The target is the RNA-binding protein KhpA from a Deltaproteobacteria bacterium: MKELVTFIARTLAEEPEEVEVHAAEDHVIELRLAPDDVGRIIGRRGKTAKAIRTLLAVGGDGWDLDIAGHGEDDEDEDGDVDEDDRD

The starting binder is a 124-residue nanobody: QVQLVESGGSLVQPGGSLRLSCAASGRISSSYHVGWFRQAPGKEREFVAAIRWSGGSTNYADSAKGRFTLSRDNTKNTVYLQMNSLKPDDTAVYYCAAGDGLTPGLSAEYVEYWGQGTQVTVSS

The site on KhpA spans helical residues (Val38, Gly39, Ile42, Ala49, Lys50, Arg53), a loop from Gly43 to Gly46, and a strand from Asp64 to Gly69, with Glu72 beyond it. At the start, the nanobody's CDR1 meets target Arg53 and Asp64, CDR2 reaches Asp66, and CDR3 covers the region around Ile42.

Every structure and outcome here is computed, and none is measured. Numbering is sequential along each chain and follows no antibody scheme. All mutations are in the nanobody, and each design is compared with the current lead, initially the starting sequence.

## Design 1: position 32

Mutating tyrosine 32 to histidine in CDR1 leaves predicted binding essentially unchanged. Tyrosine lies against target Arg53, and histidine keeps that contact while adding a hydrogen bond to it. Either ring appears to serve, and the starting sequence remains the lead.

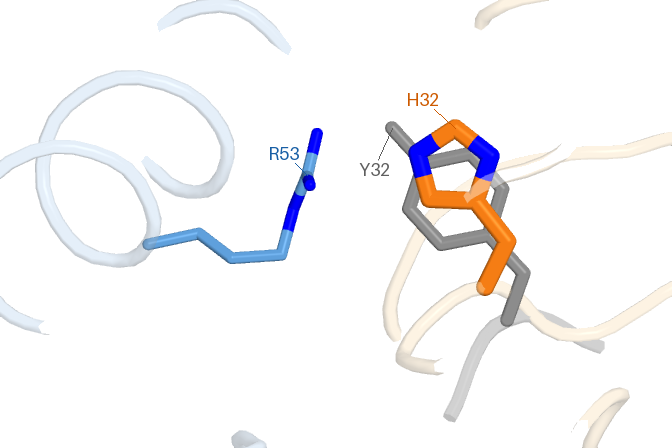
Tyrosine 32 to histidine beside target Arg53, with the old side chain in gray, the new one in orange and the target in blue. Throughout, dashed lines are the polar contacts of just the one model drawn; a bond that most other predictions lack is treated as absent in the text.

## Design 2: position 111

With valine 111 changed to glutamine in CDR3, predicted binding is reduced. Valine only grazes target Arg45, yet the variant cannot be placed reliably on KhpA. So small a contact does not explain the loss; valine may instead help shape its own loop. The mutation is dropped.

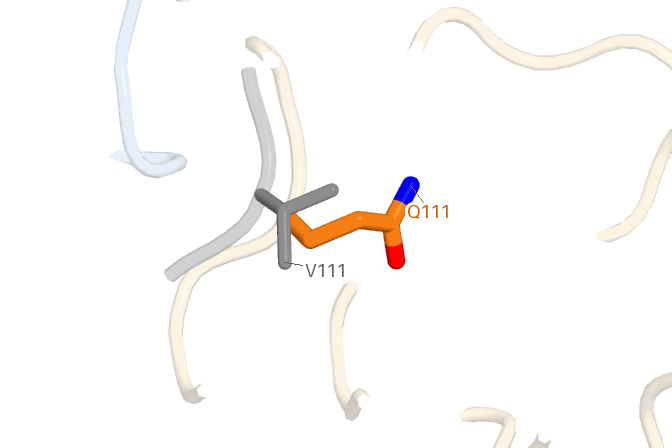
Valine 111 to glutamine, with no target residue near enough to draw.

## Design 3: position 52

Changing arginine 52 to lysine in CDR2 improves predicted binding. Both side chains form a salt bridge with target Asp66, but lysine lies less closely against it and comes near the like charge of target Arg32. Hydrogen bonds are also lost from binder Ser29 to target Arg53, and from binder Ser30 and the Ser31 backbone to target Asp64. These contacts do not account for the gain. This design becomes the current lead.

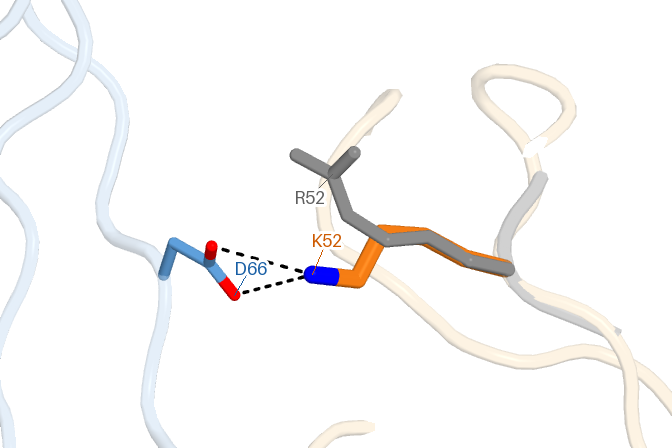
Arginine 52 to lysine near target Asp66, with the old binder laid onto the new pose.

## Design 4: positions 30, 101 and 112

Serine 30 to glycine, glycine 101 to leucine and glutamate 112 to alanine together leave predicted binding about the same. Position 30 still brushes target Asp64, while Leu101 reaches lightly across more of the surface around target Ile42. Ala112 gives up glutamate's contact with target Arg45 and its salt bridge to Lys50, making a backbone hydrogen bond to that lysine instead. Binder Tyr110 takes over from Leu106 against target Ile42. Gains and losses could be cancelling, and the lead stays as it is.

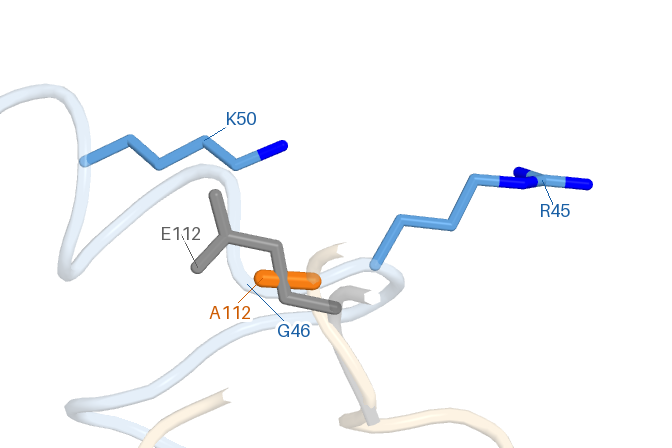
Glutamate 112 to alanine, with target Arg45, Gly46 and Lys50.

## Design 5: position 111

Valine 111 to proline reduces predicted binding. Valine's faint contact with target Arg45 and Gly46 shrinks to Arg45 alone, and the pose shifts, bringing binder Thr103 against target Glu72. Proline restricts the backbone, which may bend CDR3 unfavorably. Valine is retained.

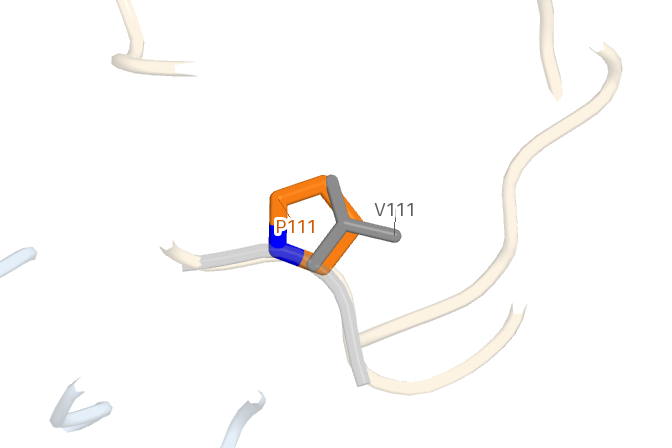
Valine 111 to proline, with no target residue within drawing range.

## Design 6: positions 32, 112 and 113

This design combines tyrosine 32 to histidine, glutamate 112 to alanine and tyrosine 113 to tryptophan, and predicted binding is improved. His32 again hydrogen-bonds to target Arg53. Ala112 loses the salt bridge to target Lys50, but Trp113 rests against that lysine, which tyrosine hardly reached. The CDR1 hydrogen bonds lost in design 3 return.

A broad indole ring suits lysine's long hydrocarbon stem and charged tip, so tryptophan is a plausible contributor, though no variant isolates it. All three mutations pass into the new lead.

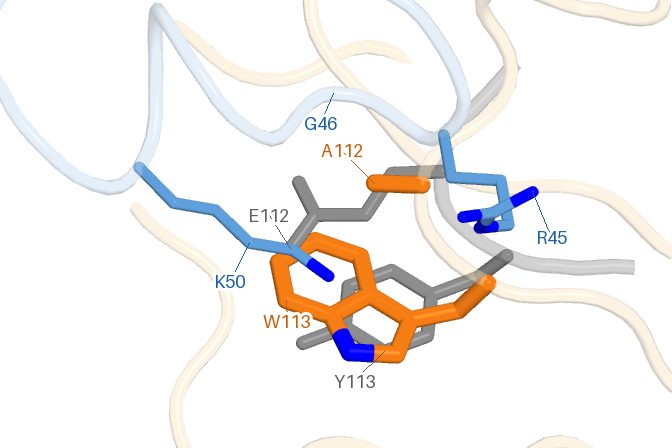
Glutamate 112 to alanine and tyrosine 113 to tryptophan, with target Arg45, Gly46 and Lys50.

## Design 7: position 111

Predicted binding is greatly reduced when valine 111 becomes tyrosine. Valine only skims target Arg45 and Gly46, and the variant has no dependable pose. A large ring may disturb the arrangement of CDR3, and it is not adopted.

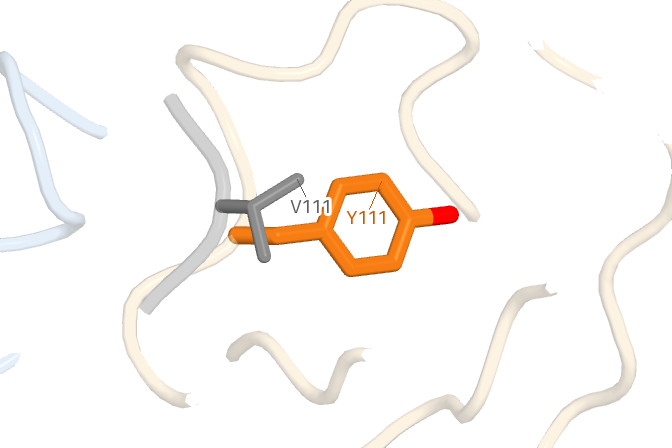
Valine 111 to tyrosine, laid onto the earlier design's pose, with no target residue close enough to show.

## Design 8: positions 30, 103 and 110

Serine 30 to aspartate, threonine 103 to valine and tyrosine 110 to proline sharply reduce predicted binding. No reliable pose emerges. In the lead, Ser30 hydrogen-bonds to target Asp64, which aspartate could repel, and Thr103 grazes target Glu72. Tyr110 covers target Gly39 and Gly43 and makes a backbone hydrogen bond with Gly46, while proline lacks both the aromatic ring and a backbone NH. The blame cannot be apportioned, and all three are discarded.

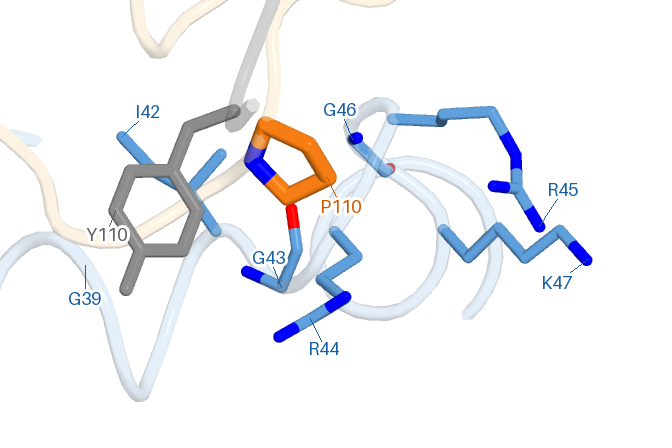
Tyrosine 110 to proline, laid onto the earlier design's pose, with target Gly39 and Ile42 through Lys47.

## Design 9: positions 29, 106 and 111

With serine 29 to proline, leucine 106 to tyrosine and valine 111 to isoleucine, predicted binding falls steeply. The complex cannot be modelled with confidence. Proline removes the hydroxyl of a serine that bonds to target Arg53 and Asp64, tyrosine adds bulk where leucine meets target Ile42, and isoleucine alters an already sensitive position. Any of these could be responsible, and none is kept.

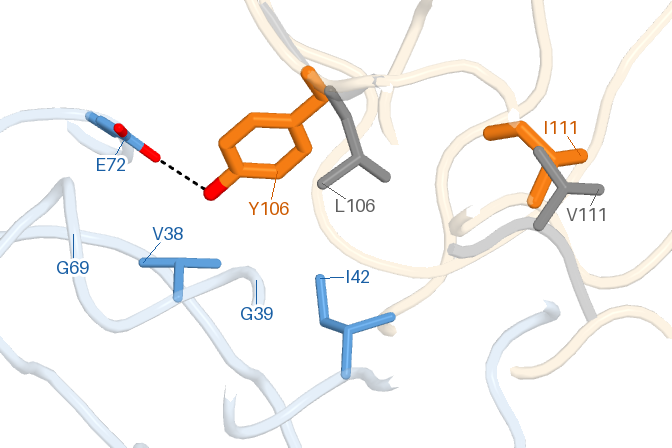
Leucine 106 to tyrosine and valine 111 to isoleucine, with target Val38, Gly39, Ile42, Gly69 and Glu72.

## Design 10: position 100

Aspartate 100 to tryptophan in CDR3 brings a large reduction in predicted binding. Aspartate sits against target Ile42 and Ile67 and forms a salt bridge with Arg53, whereas the variant finds no credible placement. Despite the hydrophobic neighbors, this spot seems to call for a compact acid. Asp100 stays.

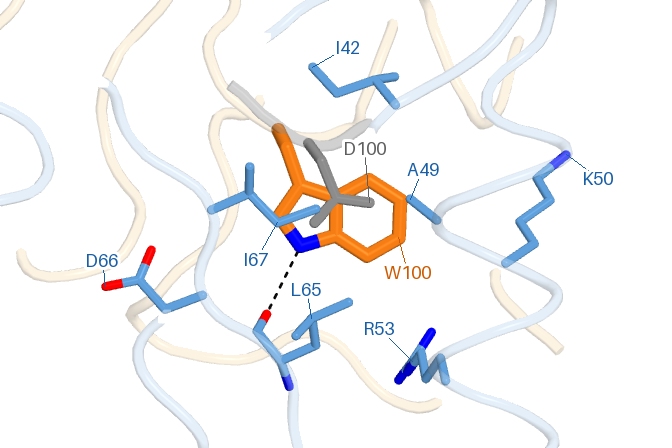
Aspartate 100 to tryptophan among target Ile42, Ala49, Lys50, Arg53 and Leu65 through Ile67.

## Design 11: position 31

When serine 31 becomes aspartate in CDR1, predicted binding is reduced. Serine hydrogen-bonds to target Asp64 through both backbone and side chain, and lies against Asp66. Aspartate touches both acids but loses the hydrogen bonds and puts its own negative charge beside them. Binder Lys52 no longer sits close to target Arg32, but this does not compensate. Repulsion and lost bonding are the likely causes, and serine is kept.

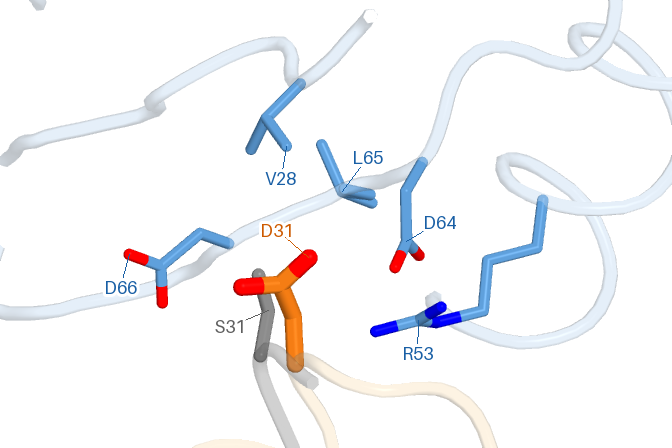
Serine 31 to aspartate, with target Val28, Arg53, Asp64, Leu65 and Asp66.

## Design 12: position 111

Valine 111 to phenylalanine strongly reduces predicted binding. As with tyrosine, light contact with target Arg45 and Gly46 gives way to an unreliable pose, so tyrosine's hydroxyl is unlikely to have been the problem. Polar, rigid and aromatic replacements all fare worse than valine, consistent with a role in shaping the loop. The lead is retained.

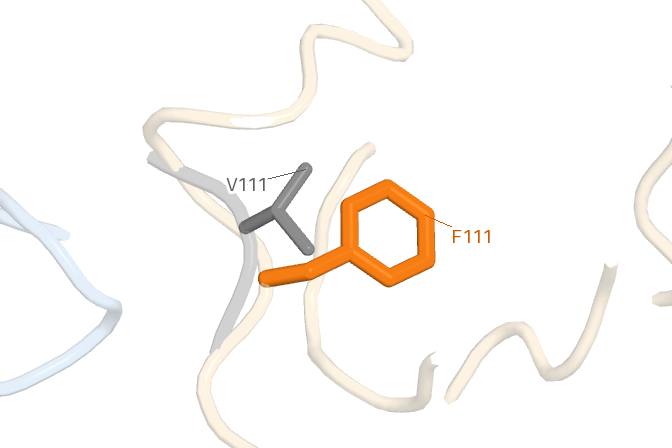
Valine 111 to phenylalanine, with no target residue near enough to appear.

## Design 13: position 103

Threonine 103 to serine in CDR3 makes no appreciable difference to predicted binding. Serine hydrogen-bonds to target Glu72, which threonine only brushes. Binder Ser57 gains a hydrogen bond to target Asp73 and binder Tyr110 settles against target Ile42, while the backbone bond from binder Ser31 to target Asp64 disappears. The new contacts bring no net benefit, so the mutation is not carried forward.

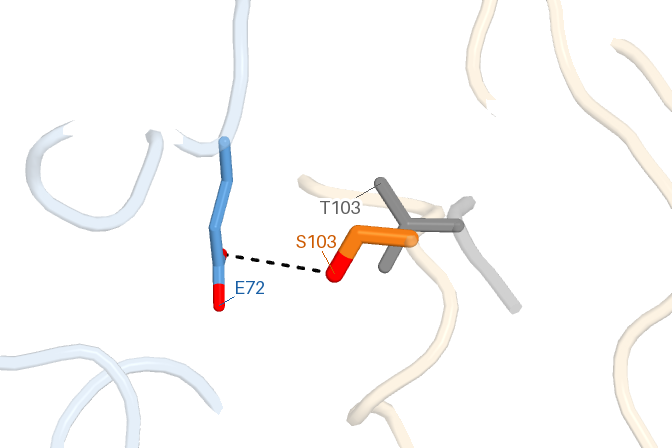
Threonine 103 to serine beside target Glu72.

## Design 14: position 101

Glycine 101 to leucine, on its own in CDR3, improves predicted binding. Glycine lightly touches target Ile42 and Ile67, and leucine extends that loose contact to Val38, Ala68, Gly69 and Glu72. Binder Leu106 moves from target Ile42 to Val38. Hydrogen bonds from binder Ser30 to target Asp64 and from the binder Tyr110 backbone to target Gly46 are lost.

Leucine probably helps by covering a largely nonpolar patch. It brought no net gain in design 4, where the lead and accompanying mutations differed, so context may matter. This design is now the current lead.

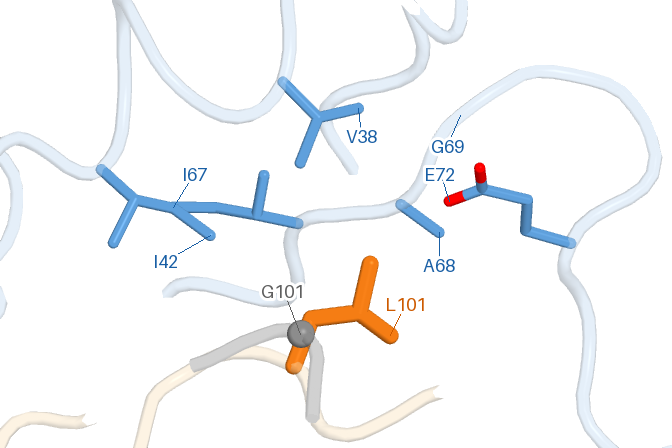
Glycine 101 to leucine, with target Val38, Ile42, Ile67, Ala68, Gly69 and Glu72.

## Design 15: position 55

Predicted binding is reduced by changing glycine 55 to aspartate in CDR2. Neither residue holds a lasting contact with KhpA, and binder Ser30 even regains its hydrogen bond to target Asp64. The contacts leave the loss unexplained, though the loop may need glycine's flexibility. Gly55 remains.

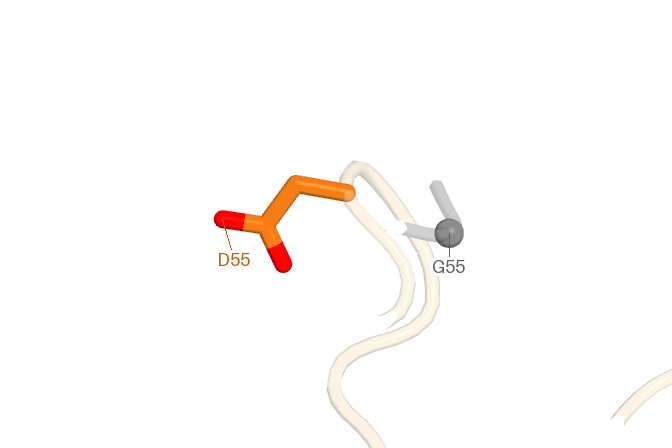
Glycine 55 to aspartate, with no target residue close enough to draw.

## Design 16: positions 101, 103 and 112

Leucine 101 to serine, threonine 103 to serine and alanine 112 to tyrosine leave predicted binding much reduced. The variant has no trustworthy pose. Serine removes leucine's nonpolar cover near target Ile42 and Ile67, and tyrosine adds bulk where alanine skims target Arg45, Gly46 and Lys50. Ser103 was neutral alone, which casts suspicion on the other two without separating them. The set is rejected.

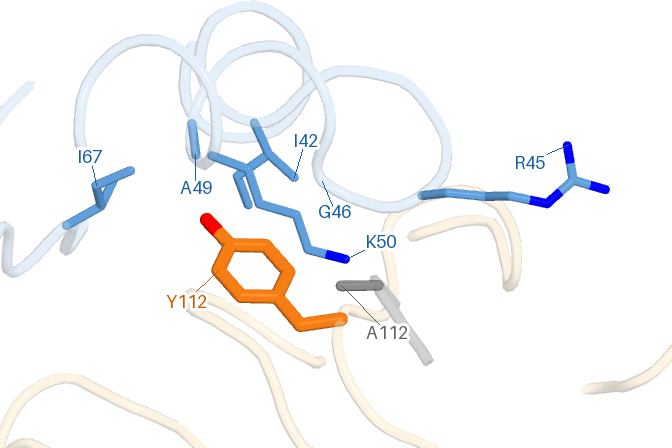
Alanine 112 to tyrosine, with target Ile42, Arg45, Gly46, Ala49, Lys50 and Ile67.

## Design 17: position 107

After serine 107 changes to glycine in CDR3, predicted binding is effectively unchanged. Neither residue engages KhpA consistently, although binder Tyr110 gains contact with target Ile42. This side chain appears to matter little, and the lead keeps its serine.

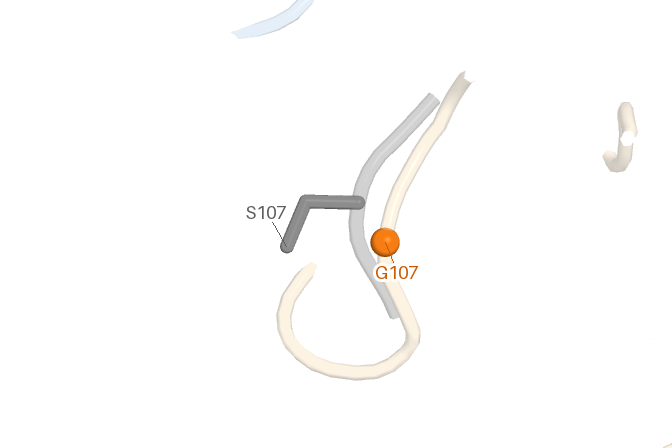
Serine 107 to glycine, with no target residue near enough to show.

## Design 18: position 110

Replacing tyrosine 110 with tryptophan reduces predicted binding. Tyrosine lies across target Gly39, Gly43 and Arg44. Tryptophan loses Gly43, and binder Leu106 comes away from target Val38. Glycines expose backbone on which a flat ring can rest, but the larger indole seems to fit this surface less well. Tyr110 is kept.

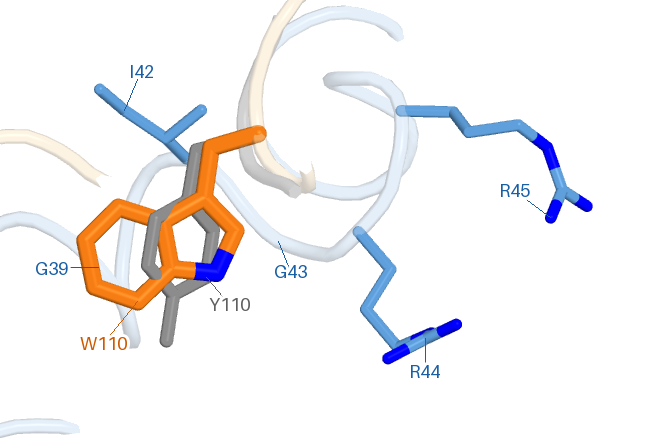
Tyrosine 110 to tryptophan, with target Gly39, Ile42, Gly43, Arg44 and Arg45.

## Design 19: position 32

Histidine 32 to serine lowers predicted binding. Histidine both rests against and hydrogen-bonds to target Arg53, which serine scarcely reaches. Since tyrosine did about as well as histidine, a ring against the arginine probably matters more than the hydrogen bond. His32 stays.

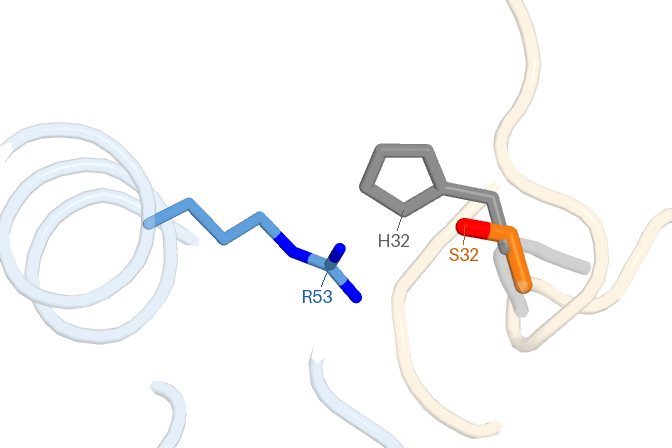
Histidine 32 to serine beside target Arg53.

## The resulting nanobody

The best design overall is design 14: QVQLVESGGSLVQPGGSLRLSCAASGRISSSHHVGWFRQAPGKEREFVAAIKWSGGSTNYADSAKGRFTLSRDNTKNTVYLQMNSLKPDDTAVYYCAAGDLLTPGLSAEYVAWWGQGTQVTVSS

It carries tyrosine 32 to histidine, arginine 52 to lysine, glycine 101 to leucine, glutamate 112 to alanine and tyrosine 113 to tryptophan. Predicted binding is greatly improved over the start, and the modelled interface is moderately confident.

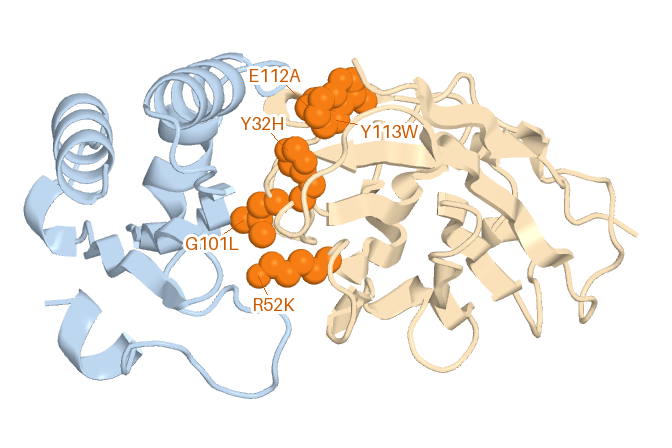
The whole final complex, with KhpA in pale blue, the nanobody in pale orange and the side chains that differ from the start as orange spheres.

## What KhpA wants from a binder

Around target Arg53, the predictions favor a compact acid at binder position 100 and a ring, histidine or tyrosine, at 32. Along the acidic strand, they favor small neutral hydrogen-bonding residues, Ser29 and Ser31, facing target Asp64, and lysine over arginine at 52 to pair with target Asp66.

In CDR3, they favor leucines at 101 and 106 over the nonpolar patch formed by target Val38, Ile42 and Ile67. Tyrosine at 110 suits the glycine-rich surface, next to the backbone bond from binder Glu109 to target Arg45. Alanine at 112 with tryptophan at 113 is favored beside target Lys50, although their separate contributions are unresolved.

The predictions argue against an acid at 31 or 55, serine at 32, and tryptophan at 100 or 110. They also favor leaving binder Val111 alone, because even a residue that hardly meets KhpA can matter to the modelled complex.